Designing an antibody against a Limnobaculum DUF596 protein

Our target is a DUF596 domain-containing protein from Limnobaculum, and the sequence here may be just one domain of it. The site spans helices and loops, where aspartates and glutamates lie alongside a hydrophobic patch.

The target sequence: MDQFSYDENRRIFFEVLERLIKENRLKLHKKGELFSNSLDEQLTNFHREFPKTKDEMQDGLWFYFDECPAEPVWVLEDGSLEWA

The starting binder, an antibody Fv: VH: DVQLQESGPSLVKPSQTLSLTCSVTGDSVSSRSWSWIRKFPGNRLEYMGYVNTRGTTSYNPSLKSRISITRDTSKNQYYLDLNSVTTEDTATYYCANKAGSYWGQGTLVTVSA VL: DIVLTQSPATLSVTPGNSVSLSCRASQSVYGRLHWYQQKSHESPRLLIKAASILNSGIPSRFSGSGSGTDFTLSINSVETEDFGMYFCQQFRTHPFTFGGGTKLEIK

Predicted structure:
């Protein structure tokens, strides 16, 4: 994957993430603690920490390591949370 | 392709410092997180620690007072220093990336008087 | 420290049969669990990353499943090159830890 394709995938990731949160289908947390700050602040922090290059993704594992500032939790149809 | 090679002494005396080098080819040492892992006689593996892309380290607490992991971007190498070794530190030492997808061949280090 | 308990310690299998190897964590690792293979005189080889993701270059007869504390490595139709040691490793909580291993041997 070249740098242009990586940059485009990163942009799409944040577009989909923002949409899911605004639609109340997803919330962000870290180690079980839901964020209480604004969506804009949450996304700004996540974008700032997001790897700038493919190599920094650590073979796709960056999302699972502590370097990643946010983890997803799904909001089910009844409003309850589906923890991963 | 990324390749890792451990180098250093095969025999170290008790109370000395064990120093190992991992030479990285095919990638920059600054672009990934890098680890040291050791395997004791009897097939027990221990994760010793890592250095991340920002140069920040994380060490196994059982080794924290004795372990140092550093890197040299100009030589494209990273290092293990383990102070005050005992015979219990006899093991095969591996360098690996933090993701676990690239490993050196391993180097046996014996700690003996 | 999170303790990973692998069972069985030794598993004997005839090539062509399927097997499952267990790794059980002392507390939840939230899917942050790798599976490695290590043959005699070789370095560990990453098979499954993050509980269920097949690593590049690993045959599709390997698969991983599980969540929380209970994880399984499955090998469908074991081949002769599959014999050796298998280790799980968690990367949720420092220090990262390994299981004690399962030896897969020919029956």
């Amino acid at each position: 994957m070249d740098q242009f394709s990586y940059d485009e995938n990163r942009r799409i990731f944040f577009e989909v993430l923002e949409r899911l949160i605004k639609e109340n289908r997803l919330k962000l947390h870290k180690k079980g603690e839901l964020f209480s700050n604004s969506l804009d602040e949450q996304l700004t922090n996540f974008h700032r920490e997001f790897p700038k290059t493919k190599d920094e993704m650590q073979d796709g594992l960056w999302f699972y390591f502590d370097e990643c500032p946010a983890e997803p939790v799904w909001v089910l149809e009844d409003g309850s949370l589906e923890w991963a | 392709d990324v390749q890792l090679q451990e180098s250093g002494p095969s025999l170290v005396k008790p109370s000395q410092t064990l120093s190992l080098t991992c030479s990285v080819t095919g990638d920059s040492v600054s672009s990934r997180s890098w680890s040291w892992i050791r395997k004791f006689p009897g097939n027990r593996l221990e994760y010793m620690g890592y250095v991340n892309t920002r140069g920040t380290t994380s060490y196994n607490p059982s080794l924290k007072s004795r372990i140092s992991i550093t890197r040299d971007t100009s030589k494209n190498q990273y290092y293990l220093d383990l102070n005050s070794v005992t015979t219990e530190d006899t093991a095969t030492y591996y360098c690996a990336n933090k993701a676990g997808s690239y490993w050196g061949q391993g180097t046996l280090v014996t700690v003996s008087a | 420290d999170i303790v990973l308990t692998q069972s069985p310690a030794t598993l004997s299998v005839t090539p062509g049969n399927s097997v499952s190897l267990s790794c059980r964590a002392s507390q939840s690792v939230y899917g942050r669990l790798h599976w490695y293979q290590q043959k005699s005189h070789e370095s560990p080889r990453l098979l499954i990353k993050a509980a269920s993701i097949l690593n590049s270059g690993i045959p599709s007869r390997f698969s991983g499943s599980g969540s929380g504390t209970d994880f399984t490595l499955s090998i469908n139709s074991v081949e002769t090159e599959d014999f050796g040691m298998y280790f799980c490793q968690q990367f949720r909580t420092h220090p990262f830890t390994f299981g004690g291993g399962t030896k897969l041997e020919i029956k």

Binder residues carry H: for the heavy chain or L: for the light chain, and target residues have no prefix. Numbering runs sequentially along each chain. All structures and binding effects described here are computed predictions, not measurements. Each mutant is built on, and compared with, the working design, the best so far.

What happens if we combine L:Tyr30Phe with L:Lys49Arg? The CDR-L1 tyrosine only grazes Ala84, while the framework lysine hydrogen-bonds to the Asp59 backbone and rests against Leu61. The calculation has no real preference, so we keep the starting design. Arginine reproduces the lysine's contacts, which may explain the tie, and phenylalanine finds no lasting partner. The heavy chain loses its polar links to Asp59 without evident cost.

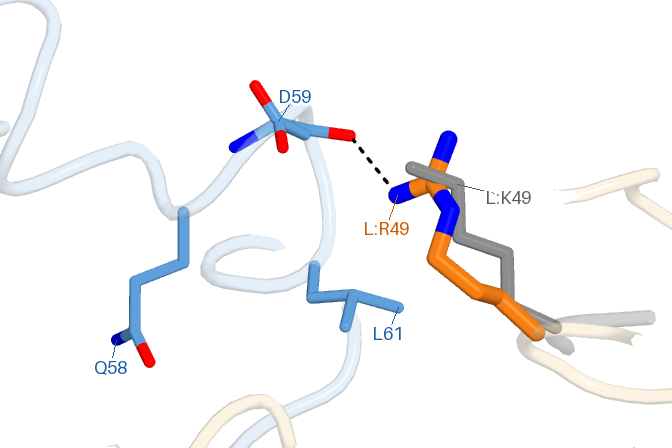
L:Lys49Arg, with the old side chain in gray, the new in orange, and target residues Gln58, Asp59 and Leu61 in blue. In every panel, a dashed line is a polar contact in that particular model; a bond that most other predictions lack is treated as absent in the text.

Does H:Thr53Ser matter, at a CDR-H2 position with no consistent target contact? Predicted binding is about the same, and the mutation is left behind. Serine just brushes Glu56, so the missing methyl group probably has little to do here.

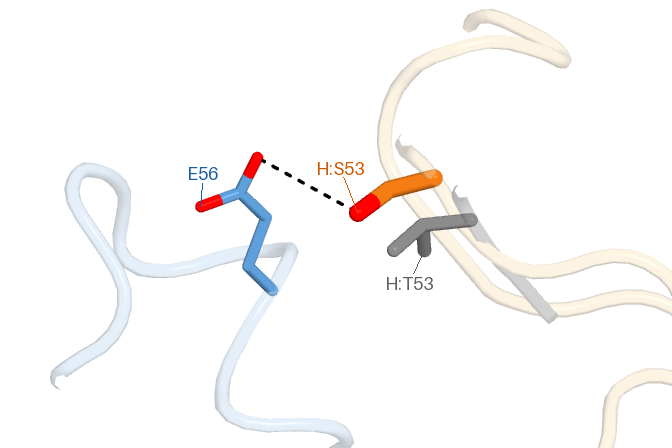
H:Thr53Ser beside target Glu56.

In CDR-H3, H:Lys98 lies against Phe65 and forms a salt bridge with Glu67. What should H:Lys98Gln do? It is neither favored nor disfavored by the calculation, and we keep lysine. Glutamine retains the Phe65 contact, H:Ser33 gains a hydrogen bond to Glu67, and the light chain picks up Ala84 while losing contacts at Asp59 and Tyr64. Gains and losses plausibly cancel.

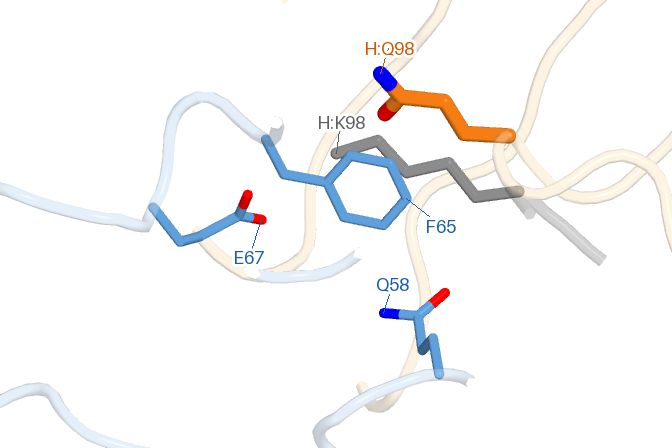
H:Lys98Gln with target Gln58, Phe65 and Glu67.

Suppose we replace that lysine through H:Lys98Thr and add H:Arg32Phe, at a CDR-H1 arginine that forms salt bridges with Asp55 and Asp59. What then? This mutant is expected to be a weaker binder and is dropped. It cannot be placed reliably on the target, so its contacts are unknown. Removing two positive charges facing an acidic surface is one possible cause.

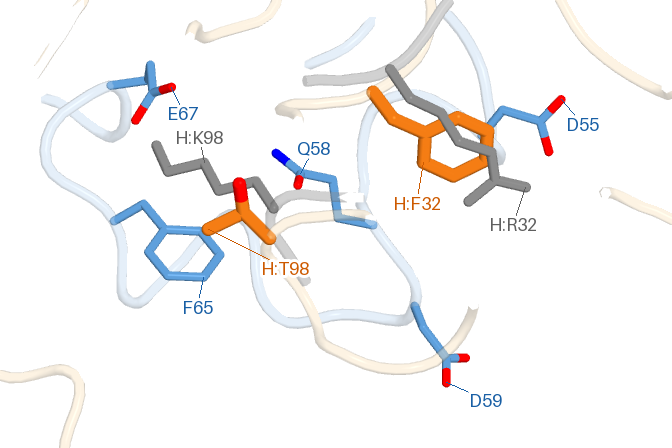
H:Lys98Thr and H:Arg32Phe with target Asp55, Asp59, Phe65 and Glu67.

How about H:Arg32Asn, at the same salt-bridging arginine, with H:Ala99Leu, at a CDR-H3 alanine that skims Gln58, Asp59 and Leu61? The pair is disfavored by the calculation and set aside. Again no trustworthy binding geometry emerges. Leucine may crowd a space suited to alanine, but we cannot separate the two mutations.

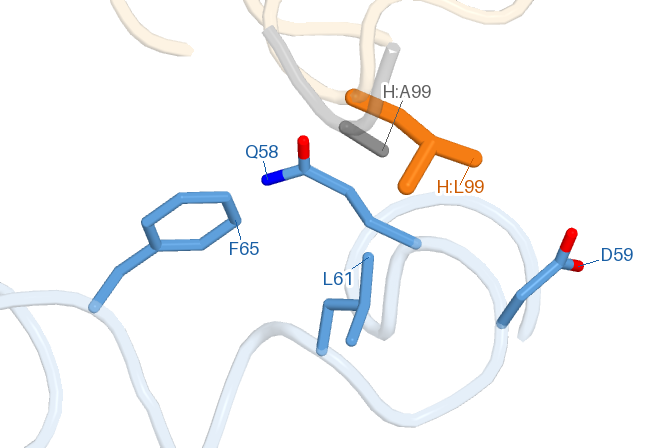
H:Ala99Leu among target Gln58, Asp59, Leu61 and Phe65.

And if H:Ala99Leu comes with L:Phe91Leu, replacing a CDR-L3 ring that sits against Tyr64 and Phe65? We expect a much weaker binder, and the working design stands. With the modelled arrangement uncertain, we can only suspect that extra bulk at one position and a lost ring at the other spoil the fit to the hydrophobic patch.

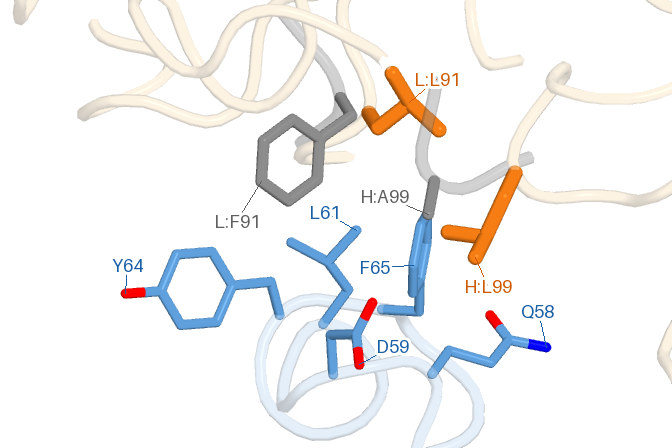
H:Ala99Leu and L:Phe91Leu with target Leu61, Tyr64 and Phe65.

H:Asn52 in CDR-H2 hardly reaches Glu67, and L:Phe96 in CDR-L3 leans on Phe65. Where do H:Asn52Ser and L:Phe96Asn take us? The prediction is roughly level, so neither is kept. Serine settles against Glu67, the new asparagine lets go of Phe65, and H:Ser33 gains hydrogen bonds to Glu67 and Gln58. These polar gains may offset the lost packing.

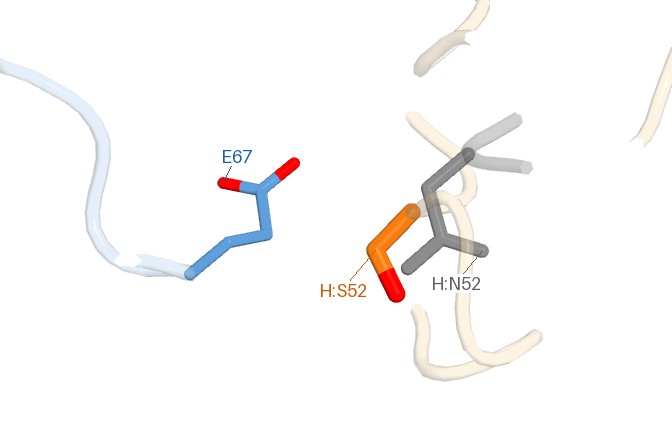
H:Asn52Ser next to target Glu67.

What would you expect from H:Arg32Leu alone, given the arginine's salt bridges with Asp55 and Asp59? It is favored by the calculation and becomes the working design. Leucine lies against Gln58, its neighbor H:Ser33 hydrogen-bonds to Gln58 and Glu67, and H:Tyr50 bonds to Asp66, although L:Lys49 slips off Leu61. Leucine may let the loop seat better, though similar H:Ser33 bonds have appeared without a net gain. The earlier phenylalanine and asparagine mutants also lack this charge, so their setbacks probably reflect those particular side chains or their companion mutations.

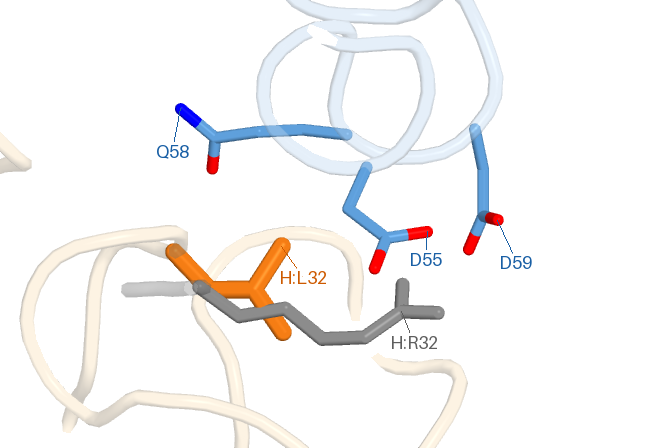
H:Arg32Leu with target Asp55, Gln58 and Asp59.

Now H:Asn52 hydrogen-bonds to Asp66 and touches Glu67, while H:Lys98 pairs with those same acids and contacts Phe65. How does H:Asn52Tyr with H:Lys98Gln fare? This mutant is expected to be a stronger binder, and both mutations go forward. The binder shifts, bringing H:Ser31 and H:Leu32 onto Asp55 as CDR-H1 gives up contacts with Gln58. Tyrosine fits against Glu56, Trp62 and Glu67 and hydrogen-bonds to Glu56 and Trp62. Glutamine bonds to Gln58 and Glu67 while still touching Phe65. The tyrosine's reach and hydroxyl offer a likely explanation, but glutamine, neutral in its earlier setting, may contribute here too.

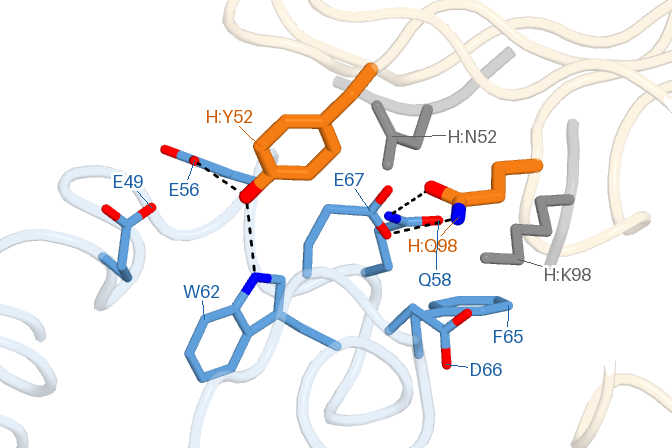
H:Asn52Tyr and H:Lys98Gln with target Glu56, Gln58, Trp62, Phe65 and Glu67.

What does H:Tyr52Asp do at that junction of Glu56, Trp62 and Glu67? It is strongly disfavored by the calculation, so tyrosine stays. Aspartate loses Glu56 and Trp62 and puts its negative charge against Glu67, and the binder moves, giving up its packing at Asp55. Lost ring contacts and charge repulsion probably act together.

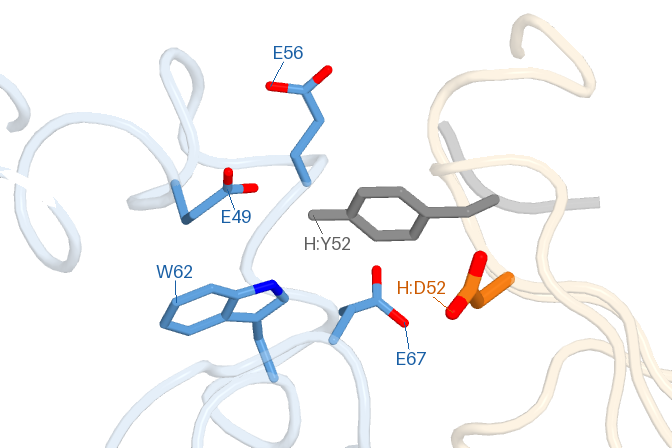
H:Tyr52Asp with target Glu56, Trp62 and Glu67.

What if we reverse that tyrosine with H:Tyr52Asn and add H:Gln98Met, where glutamine bonds to Gln58 and Glu67? A far weaker binder is expected, and we take neither. Asparagine touches only Glu67, while methionine keeps Phe65 without the hydrogen bonds. CDR-H1 trades Asp55 for Gln58 again. The loss of polar bonds and ring packing is a reasonable explanation, though each mutation's share is unknown.

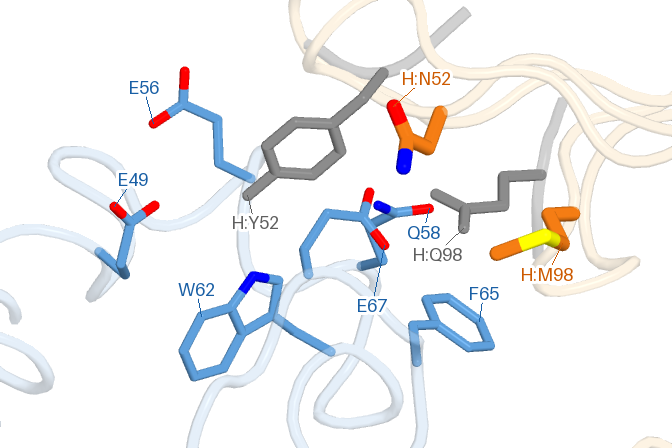
H:Tyr52Asn and H:Gln98Met with target Glu56, Gln58, Trp62 and Glu67.

Now pair H:Tyr52Asn with L:Lys49Gly, at a lysine that currently forms a salt bridge with Asp59 and contacts Leu61. Which way does it go? The calculation heavily disfavors it, and the working design holds. In a shifted complex, asparagine again misses Glu56 and Trp62, and glycine scarcely reaches Leu61. Every mutant that removes H:Tyr52 falls sharply, which suggests that the tyrosine matters, although losing the lysine may add to the cost.

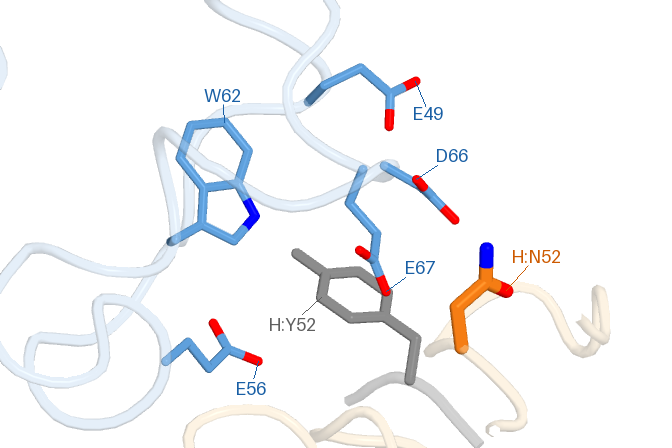
H:Tyr52Asn with target Glu56, Trp62, Asp66 and Glu67.

Neither L:Gly31 in CDR-L1 nor L:Phe96 makes a persistent target contact at this stage. What comes of L:Gly31Asn with L:Phe96Tyr? The pair is favored by the calculation and joins the working design. Asparagine rests against Tyr64, and the new tyrosine lightly touches Phe65. Fuller coverage of the aromatic patch may be the reason, but neither mutation is tested alone.

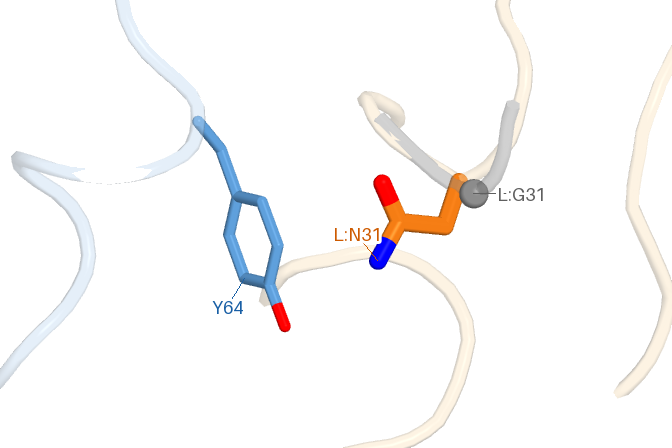
L:Gly31Asn beside target Tyr64.

H:Thr53 now lies against Glu56, while L:Arg92 in CDR-L3 contacts Lys31 and forms a salt bridge with Glu71. How do H:Thr53Ser and L:Arg92Tyr compare? Expected binding hardly moves, so we adopt neither. Serine hydrogen-bonds to Glu56, and the new tyrosine stays against Lys31, bonding to it through its own backbone. These bonds may compensate for the lost salt bridge and for H:Tyr52 no longer packing against Glu56.

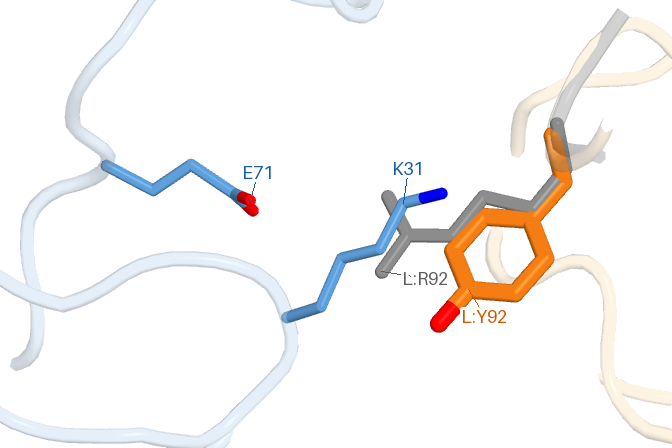
L:Arg92Tyr with target Lys31 and Glu71.

H:Arg54 in CDR-H2 hydrogen-bonds to the backbones of Arg48, Glu49 and Phe50 and forms salt bridges with Glu49 and Glu56, though it sits near the positive Lys52. What follows from H:Arg54Tyr plus L:Phe91Leu, at the ring facing Tyr64 and Phe65? The mutant is expected to be a much weaker binder and is discarded. It docks differently, with tyrosine at Asp2 and Lys54 and leucine only glancing off Gln58 and Leu61. Tyrosine cannot reproduce arginine's charged network, but L:Phe91Leu also appears in an earlier steep drop, so either mutation could be responsible.

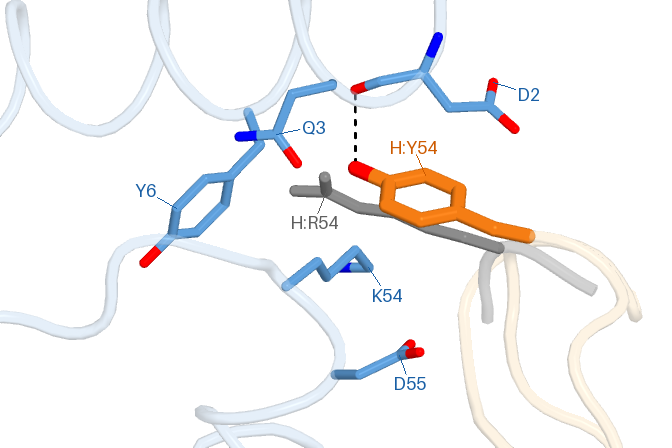
H:Arg54Tyr near target Asp2, Lys54 and Asp55, with the old binder laid onto the new pose.

H:Ser31 sits against Asp55, and L:Asn31 against Tyr64. What is your guess for H:Ser31Thr with L:Asn31Ile? The pair is disfavored by the calculation and is not kept. Threonine makes only faint contact with Asp55 and Glu56. Isoleucine still meets Tyr64, but L:Ala50 loses that ring and L:Arg92 loses its salt bridge with Glu71. Side chains that branch close to the backbone may fit these positions less well.

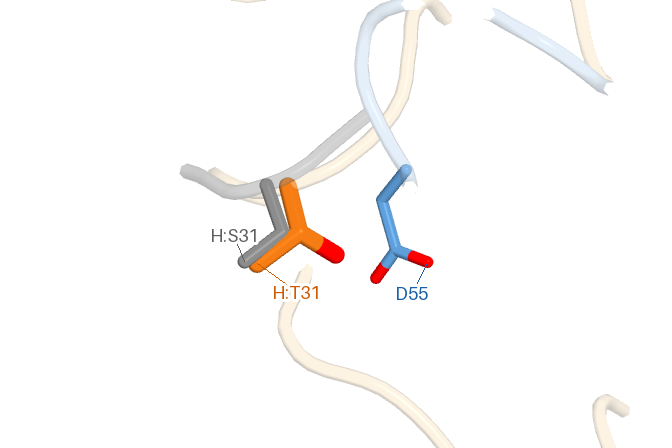
H:Ser31Thr beside target Asp55.

The best design overall carries H:Arg32Leu, H:Asn52Tyr, H:Lys98Gln, L:Gly31Asn and L:Phe96Tyr. It is expected to be a far stronger binder than the start, with moderate confidence in its modelled interface.

Its sequence: VH: DVQLQESGPSLVKPSQTLSLTCSVTGDSVSSLSWSWIRKFPGNRLEYMGYVYTRGTTSYNPSLKSRISITRDTSKNQYYLDLNSVTTEDTATYYCANQAGSYWGQGTLVTVSA VL: DIVLTQSPATLSVTPGNSVSLSCRASQSVYNRLHWYQQKSHESPRLLIKAASILNSGIPSRFSGSGSGTDFTLSINSVETEDFGMYFCQQFRTHPYTFGGGTKLEIK

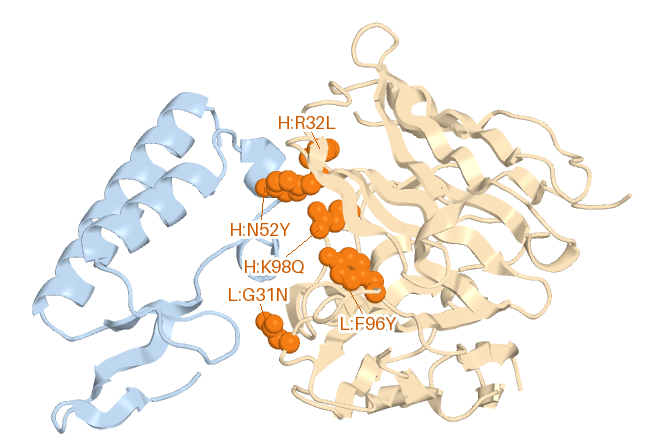
The final complex, with the target pale blue, the binder pale orange, and side chains that differ from the start as orange spheres.

So what does this target want? Along its acidic surface, the predictions favor side chains that combine packing with well-placed hydrogen bonds: H:Tyr52 at Glu56 and Trp62, H:Tyr50 at Glu67, and H:Gln98 at Gln58, Phe65 and Glu67. They retain positive charge where H:Arg54 meets Glu49 and Glu56, L:Lys49 meets Asp59, and L:Arg32 meets Glu71. Yet an acid does not always need an opposite charge, since leucine is preferred to arginine at H:32, beside Asp55.

Over Leu61, Tyr64 and Phe65, the favored design keeps the aromatic L:Phe91, with L:His34 and the compact L:Ala50 and L:Asn31 completing the cover. H:53, L:92 and L:96 appear more tolerant of change. The predictions argue most directly against aspartate at H:52. With less certainty, because these mutations come in pairs, they also discourage extra bulk at H:99, branching near the backbone at H:31 and L:31, and giving up the ring at L:91, the arginine at H:54 or the long basic side chain at L:49.